# Mutating a nanobody against flagellar protein FliT

The target was flagellar protein FliT from Piscirickettsiaceae.

Target sequence: MSNKAVKTYMSSIAKDQLILLSHSKNMLLLAQQHKFAELEVLQKQWQPLLEKMLNRYGEQLNIVRAVLLEDAQQMERVLLASQAELGQHFLQSVKANKSVRKYVEP

Starting nanobody, numbered sequentially along the chain: QVQLQESGGGLVQPGGSLRLSCAASGDVSSFSFLGWYRQSPGKQRELVATILSNGSKLHVYSVKGRFTISRENAKNAWYLQMNSLKPEDTGVYYCHARRRGGADSWGQGTQVTVSS

Backbone model:
Amino acid sequence: MSNKAVKTYMSSIAKDQLILLSHSKNMLLLAQQHKFAELEVLQKQWQPLLEKMLNRYGEQLNIVRAVLLEDAQQMERVLLASQAELGQHFLQSVKANKSVRKYVEP
Amino acid sequence: QVQLQESGGGLVQPGGSLRLSCAASGDVSSFSFLGWYRQSPGKQRELVATILSNGSKLHVYSVKGRFTISRENAKNAWYLQMNSLKPEDTGVYYCHARRRGGADSWGQGTQVTVSS
């Protein structure tokens, strides 16, 4: 077993943790900025990305779990507050954020 | 609400160094998240570096070995030391923090330009 293979695996998890943190924060920023068309694009990418990372790393992602959960909670609050002005499409986005919480909670 | 102010940006040649500073108006020891983001024109913000709640430091792979995040709780500040700068590091750098249970705080951004 080569040390390069082990080092590559460890480098990949740090890279993927940053990808998750960045994607999550960008969804929250877009929601806060009312850029809902762009938000919809990122939300479609989020579920498969999160599932892939959970399958790949499992409990090793727990260190970033609290940050992702806080982002999802803030996004849920923002989207629900926007619901009366923007119609029913954003209720589906709020339900998708609850799915994130389901995956990161034991 | 915590107010954040960046400093230390500027124009530098490839291979040069800069040190970004973020000063916070509140106690940084209670932050659940802090870090540095950057944004190039037409792109989304990218998390560059963060200090996790257990003290671990994460850096995006493109800056690993070149950039180092650090914090100084006594001064309510954190820093990004940027060495071996490349043109692709050009962008607006934002400091960011969140208190547990609180809203996100962002600085106004500081421009970093790496160009000959």

All structures and binding effects here were model predictions, and experiments might show something different.

## The CDR loops and the target's helices

The first candidate combined L58E in CDR2 with R99L and A103R in CDR3. In the parent sequence, L58 rested against target L18, R99 had no consistent partner, and A103 grazed target Q74. The result was a large predicted loss. The nanobody could no longer be placed with confidence, so there were no new contacts to inspect and no way to separate the three mutations.

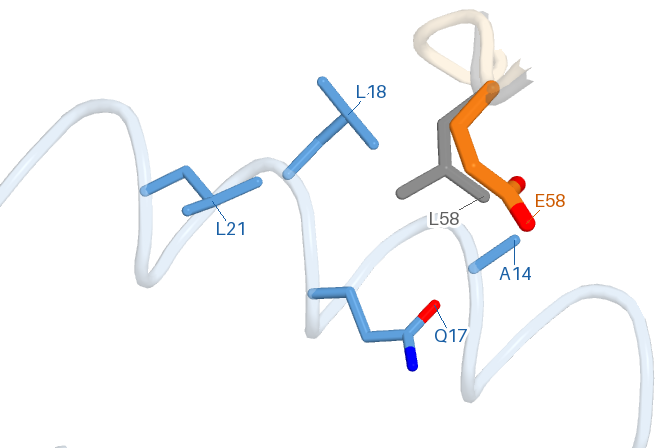
L58E is superimposed on the parent's pose near target A14, Q17, L18 and L21, with the old side chain gray, the new one orange and target residues blue. These views use one predicted model apiece and draw its polar contacts as dashes; the discussion ignores those that don't recur across predictions.

The second candidate paired A103R with L52I, at a CDR2 leucine that lay against target I63 and V64. Predicted binding was again sharply reduced, with no reliable binding mode. Isoleucine is as hydrophobic as leucine but branches nearer the backbone, so shape may have mattered, although the recurring A103R was also a suspect.

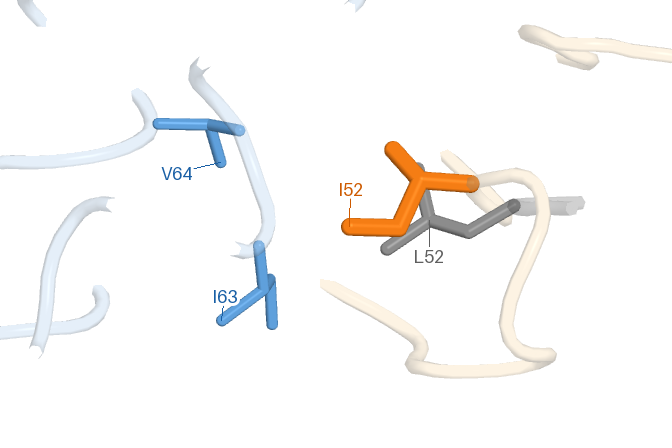
L52I is shown beside target I63 and V64.

Next came F33N, L52F and R98E, one in each CDR. F33 contacted target L21 and V67, L52 covered target I63 and V64, and R98 formed salt bridges with target E70 and D71. The combination was expected to hurt badly, and it gave no dependable complex. Plausibly, the target's acidic pair repelled the glutamate, while asparagine made a poor cover for a hydrophobic patch.

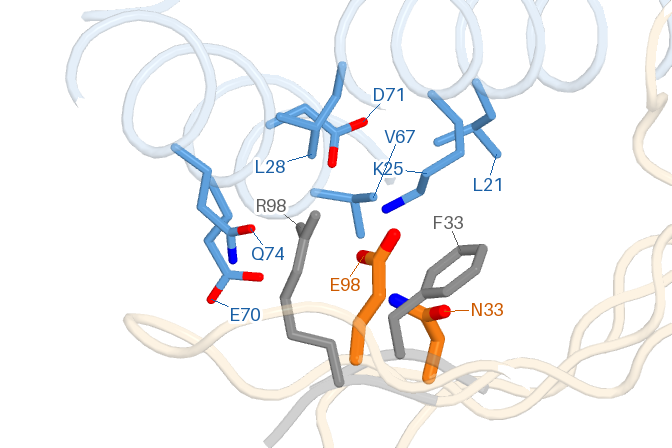
R98E and F33N are overlaid on the parent's pose among target L21, K25, V67, E70 and D71.

Another candidate carried F33L, L52I and R100H. F33 and L52 sat on the hydrophobic surface formed by target L21, I63, V64 and V67, while R100 in CDR3 only brushed target E70. These mutations were predicted to diminish binding greatly. The docking became uncertain, perhaps because reshaping two nearby side chains spoiled their fit even though both stayed hydrophobic.

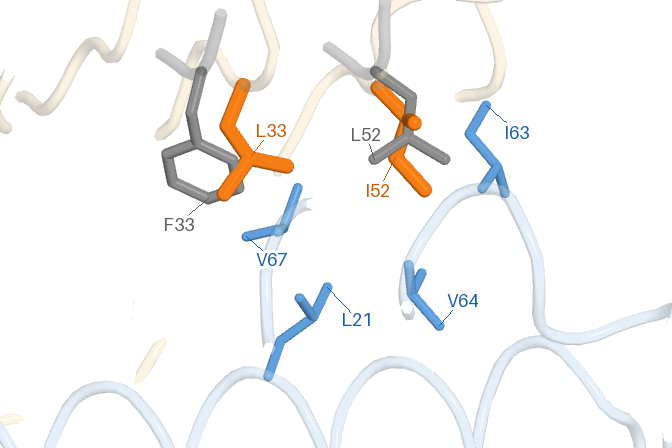
L52I and F33L appear with target L21, I63, V64 and V67.

H96Q, R98N and G102D changed the polar contacts of CDR3. H96 had hydrogen-bonded to target K25, R98 had paired with target E70 and D71, and the G102 backbone had bonded to target Q74. A heavy predicted loss followed, without a trustworthy pose. Removing a positive charge and adding a negative one probably suited this acidic stretch of helix poorly.

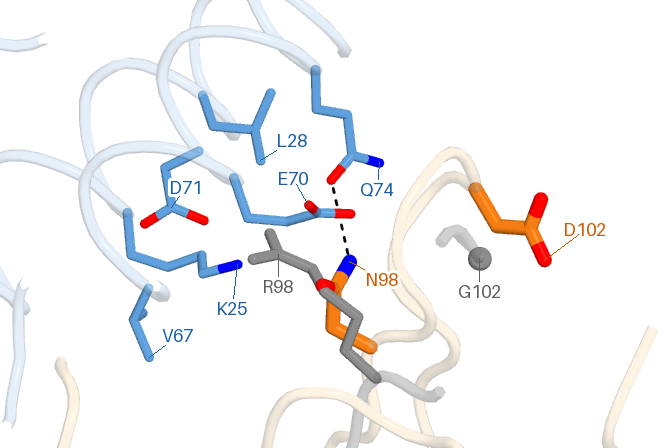
R98N and G102D are drawn with target K25, E70, D71 and Q74.

R99L and A103R were then tested without L58E. Of the two original residues, only A103 reached the target, lightly, at Q74. Predicted binding was greatly reduced, and the nanobody found no convincing position. This pair was therefore enough to explain the first candidate's loss. Since so little direct contact was at stake, a change in loop shape or crowding by the arginine seemed possible, but A103R was never tested alone.

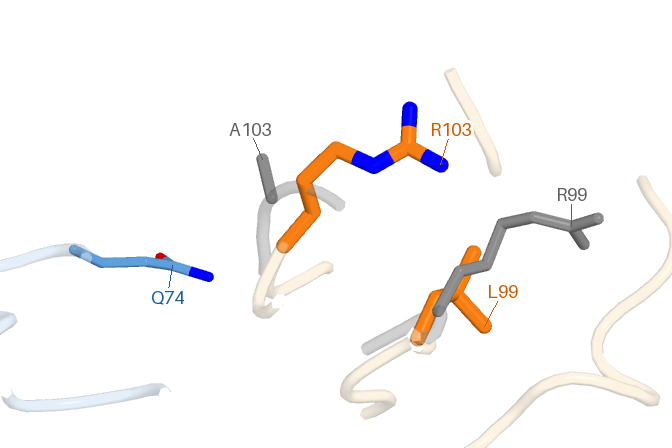
A103R and R99L are superimposed on the parent's pose near target Q74.

## CDR2 and the adjoining framework

With the starting nanobody still the parent sequence, the next candidate introduced N54I, S56G and L58E in CDR2. N54 had leaned on target I63 and L58 on target L18, while S56 had no regular contact. This set was predicted to boost binding strongly, and it became the parent sequence.

The new residues made little direct contact: I54 skimmed target I63 and V67, and neither G56 nor E58 held a steady partner. Instead, the nanobody shifted. Its H59 now met target I63, and framework residues V60 and Y61 met target V6 and A14, respectively. It gave up the hydrogen bonds from S32 to target E70 and from H96 to target K25, along with close packing of L52 against target I63. Glycine's flexibility or the release of target L18 may have let the segment settle differently, but no single mutation could be credited.

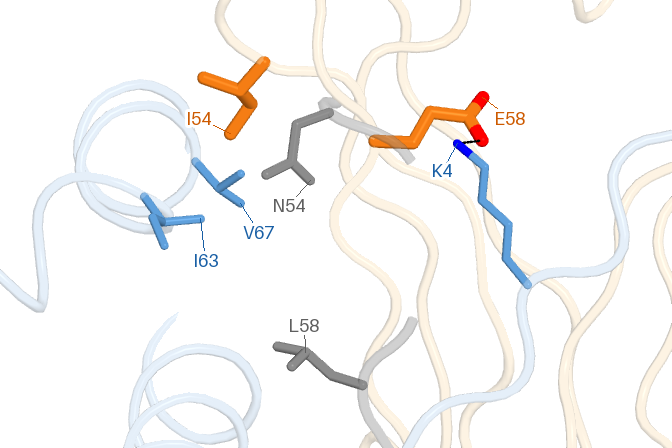
L58E and N54I are shown near target K4, I63 and V67, with the two nanobodies superimposed.

## CDR3 and position 52 along the helix

The following candidate carried H96K, R98G and A103Q. In the new parent sequence, H96 and A103 made only glancing contact with target K25 and Q74, but R98 still bridged to target E70 and D71. The trio was expected to hurt severely. No credible complex emerged, possibly because glycine erased the salt bridges while lysine brought a like charge toward target K25.

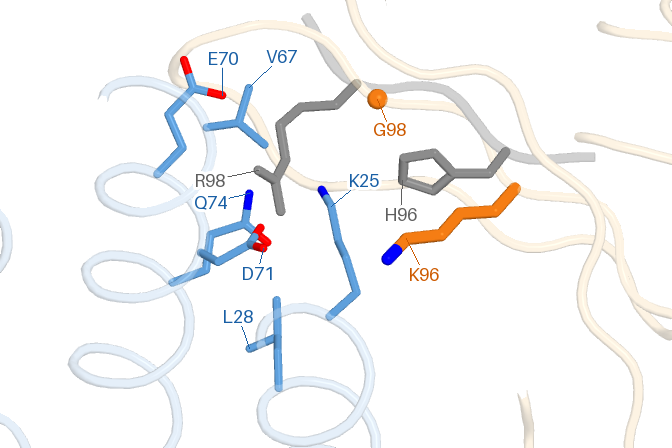
R98G and H96K appear beside target K25, L28, E70 and D71.

L52S and G102A altered a leucine in light contact with target I63, V64 and V67, and a glycine whose backbone bonded to target Q74. The predicted loss was large, leaving the pose unresolved. Even a loosely packed leucine can shield a hydrophobic surface in a way serine cannot, though the added methyl group at position 102 may also have contributed.

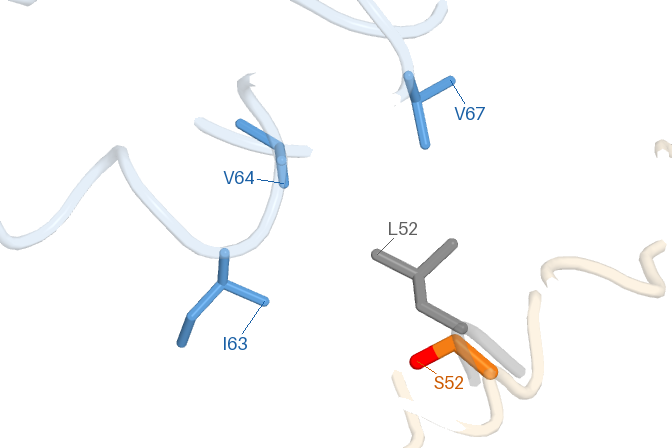
L52S is overlaid on the parent's pose beside target I63, V64 and V67.

At the CDR3 tip, R100A, G102S and A103P came together. R100 and A103 had just reached target E70 and Q74, respectively, and G102 supplied the backbone bond to target Q74. Predicted binding was essentially unchanged, and the parent sequence was kept. S102 preserved that bond, and A100 and P103 made the same faint contacts. Packing against target K25 passed from D104 to H96, and V60 lost its packing against target V6. The tip apparently tolerated compact side chains that left the backbone bond in place.

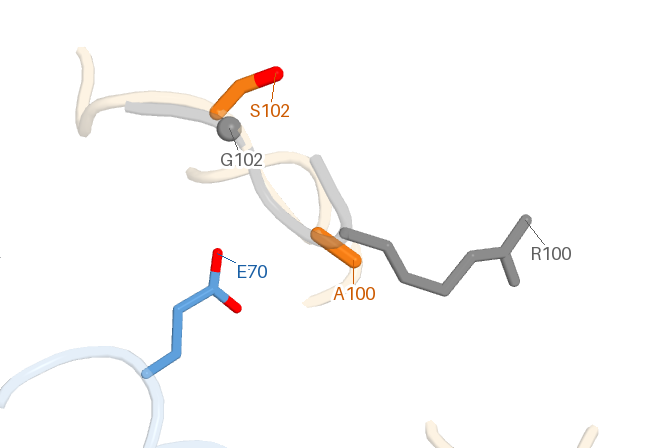
G102S and R100A are shown with target E70.

L52W and R99P followed. L52 lay loosely over target I63, V64 and V67, and R99 now grazed target E70. This pair was predicted to diminish binding substantially, and no reliable arrangement was found. Tryptophan may have been too bulky for the site, or proline may have distorted CDR3.

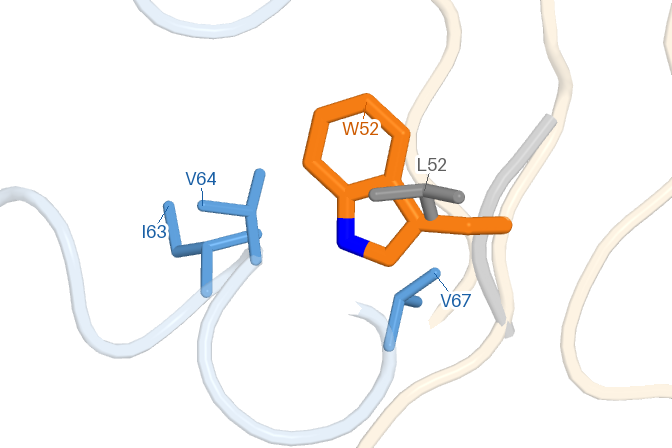
L52W is superimposed on the parent's pose near target I63, V64 and V67.

## CDR1 and the end of CDR2

F33L returned, this time with K57M. F33 rested on target V67, and K57 had no lasting contact. The outcome was a clear predicted gain, and both mutations joined the parent sequence. L33 kept the contact with target V67, and M57 packed against target A5, although V60 lost its packing against target V6. Methionine's uncharged, flexible chain plausibly suited that small nonpolar residue, but neither mutation was isolated. The earlier loss involving F33L evidently depended on its companions or on the earlier pose.

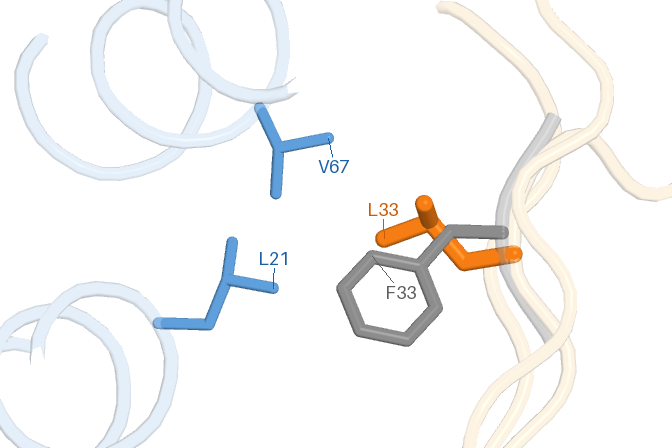
F33L is drawn beside target L21 and V67.

## The charged contacts and the CDR3 tip

The next candidate combined L52F, R98Y and R100N. R98 held the salt bridges to target E70 and D71, whereas L52 and R100 only brushed the target's hydrophobic patch and E70, respectively. Predicted binding fell steeply, with no well-defined complex. Tyrosine could not replace arginine's charge, a likely cost, and an aromatic ring at position 52 may have added crowding.

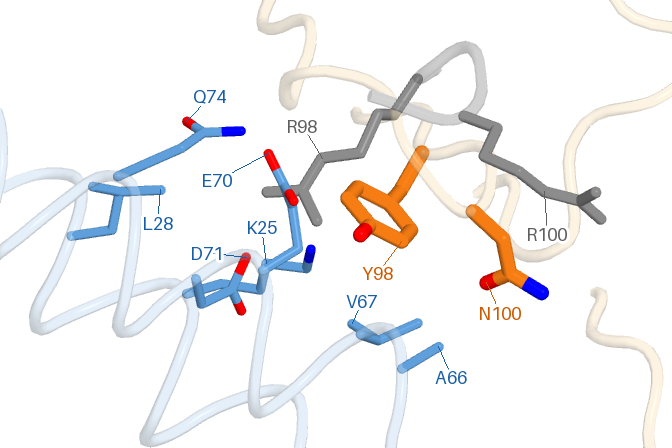
R98Y and R100N appear among target K25, A66, V67, E70 and D71.

M57I and R98N changed the methionine on target A5 and the arginine paired with target E70 and D71. They were expected to hurt, plainly though less drastically. I57 made no stable contact, N98 only skimmed target K25 and E70, and G102 lost its bond to target Q74. R100 picked up a salt bridge to target E70 and L52 settled against target I63, but these apparently could not offset what the shorter side chains gave up.

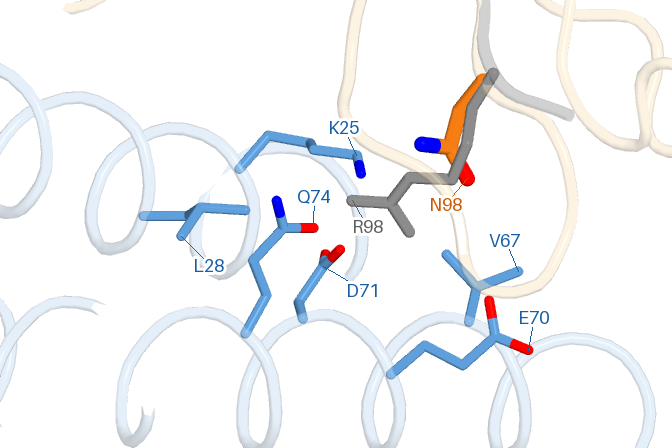
R98N is shown with target K25, E70, D71 and Q74.

L52W, G102R and D104W each added bulk. L52 had sat lightly on the target's hydrophobic patch, G102 had bonded to target Q74, and D104 had formed a salt bridge with target K25 while lying near target D71. A major predicted loss resulted, and the pose became uncertain. Crowding and the missing salt bridge probably outweighed any relief of repulsion from target D71.

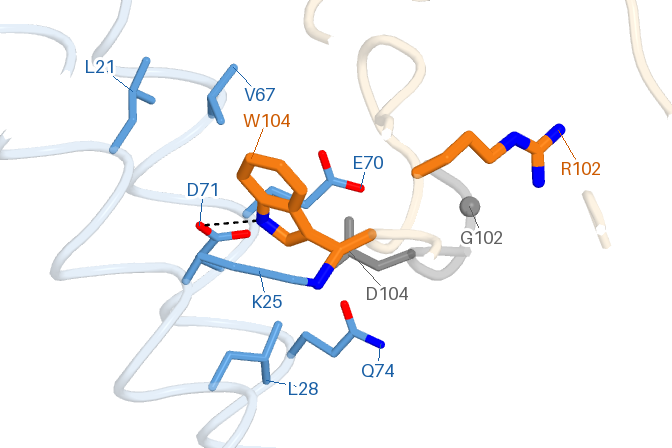
D104W and G102R are drawn among target K25, L28, E70, D71 and Q74.

Another candidate carried R99Y, G101V and G102T. R99 had grazed target E70, and the backbones of G101 and G102 had bonded to target E70 and Q74, respectively. Predicted binding was greatly reduced. Y99 found no steady partner, V101 lay against target E70, and T102 scarcely reached target Q74, so both bonds were gone. Farther away, the parent's backbone bonds from E58 to target A5 and K7 also vanished, as did the hydrogen bond from H59 to target Y9. Beta-branched residues may have disfavored a turn that glycine allowed, disturbing how the whole nanobody sat.

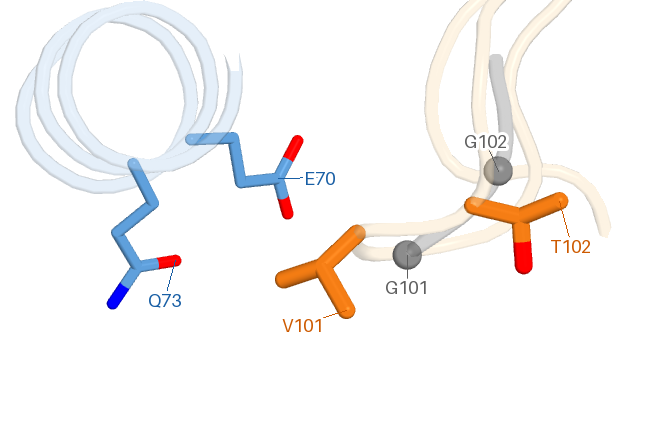
G101V and G102T appear beside target E70 and Q73.

## CDR2 and the target's N-terminal segment

L52I was then combined with two reversions, G56S and E58L. L52 lightly touched target I63, V64 and V67, G56 had no steady contact, and E58 lay against target K4 while pairing its backbone with target A5 and K7. Predicted binding stayed about level, so the parent sequence was retained.

L58 kept the backbone pairing and packed against target K4 and V6, S56 added a backbone bond to target A5, and I52 met target V67. S53 and G55 also bonded to target K4 and I54 packed against target I63, while R45 lost contact with target L29. The contacts did not explain why these additions brought no gain. The result did suggest that neither G56 nor E58 was essential in this setting, consistent with pairing through the backbone.

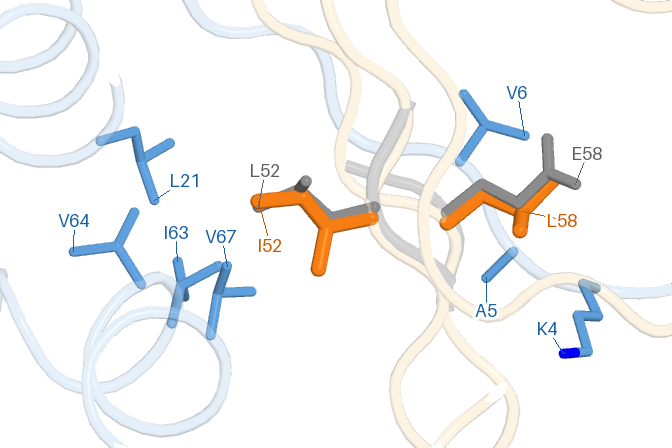
E58L and L52I are shown with target K4, A5, V6, I63, V64 and V67.

## The interface as a whole

The best design carried F33L, N54I, S56G, K57M and L58E, and its predicted binding was greatly improved over the start, with a confidently modelled interface.

Final sequence: QVQLQESGGGLVQPGGSLRLSCAASGDVSSFSLLGWYRQSPGKQRELVATILSIGGMEHVYSVKGRFTISRENAKNAWYLQMNSLKPEDTGVYYCHARRRGGADSWGQGTQVTVSS

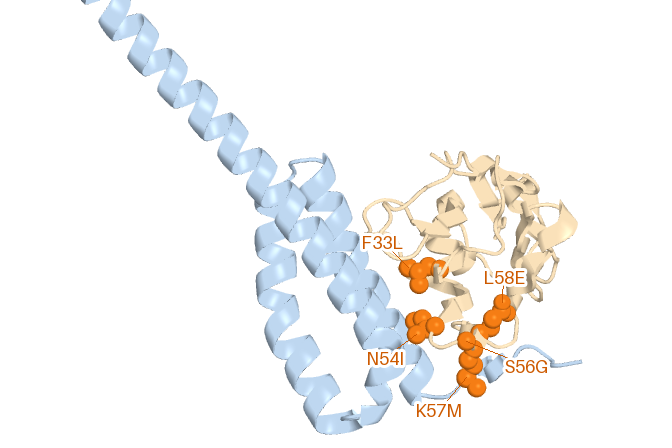
The whole complex is shown with the target pale blue, the nanobody pale orange and the side chains that differ from the start as orange spheres.

The predictions favored a nanobody that paired its backbone with the target's N-terminal segment, through positions 58 and 60 against target A5, K7 and Y9. Position 58 accepted glutamate or leucine, and methionine at 57 reached target A5 where lysine and isoleucine did not. Rings capable of hydrogen bonding flanked this pairing, with H59 on target Y9 and I63, and Y61 on target Y9, A14, Q17 and L18. Framework residues Y37, Q44, R45, L47 and W106 covered the target helix from L18 to L29, though none was varied.

In CDR3, the predictions favored complementary charges, with arginine at 98 for target E70 and D71 and aspartate at 104 for target K25. They also favored small residues at 101 and 102, whose backbones bonded to target E70 and Q74. Near target V67, medium aliphatic side chains fitted: leucine at 33, and leucine or isoleucine at 52. The mutations to avoid, all judged in combinations, were replacements of R98 or D104, aromatic or polar residues at 52, bulky or beta-branched residues at 101 and 102, and arginine at 103.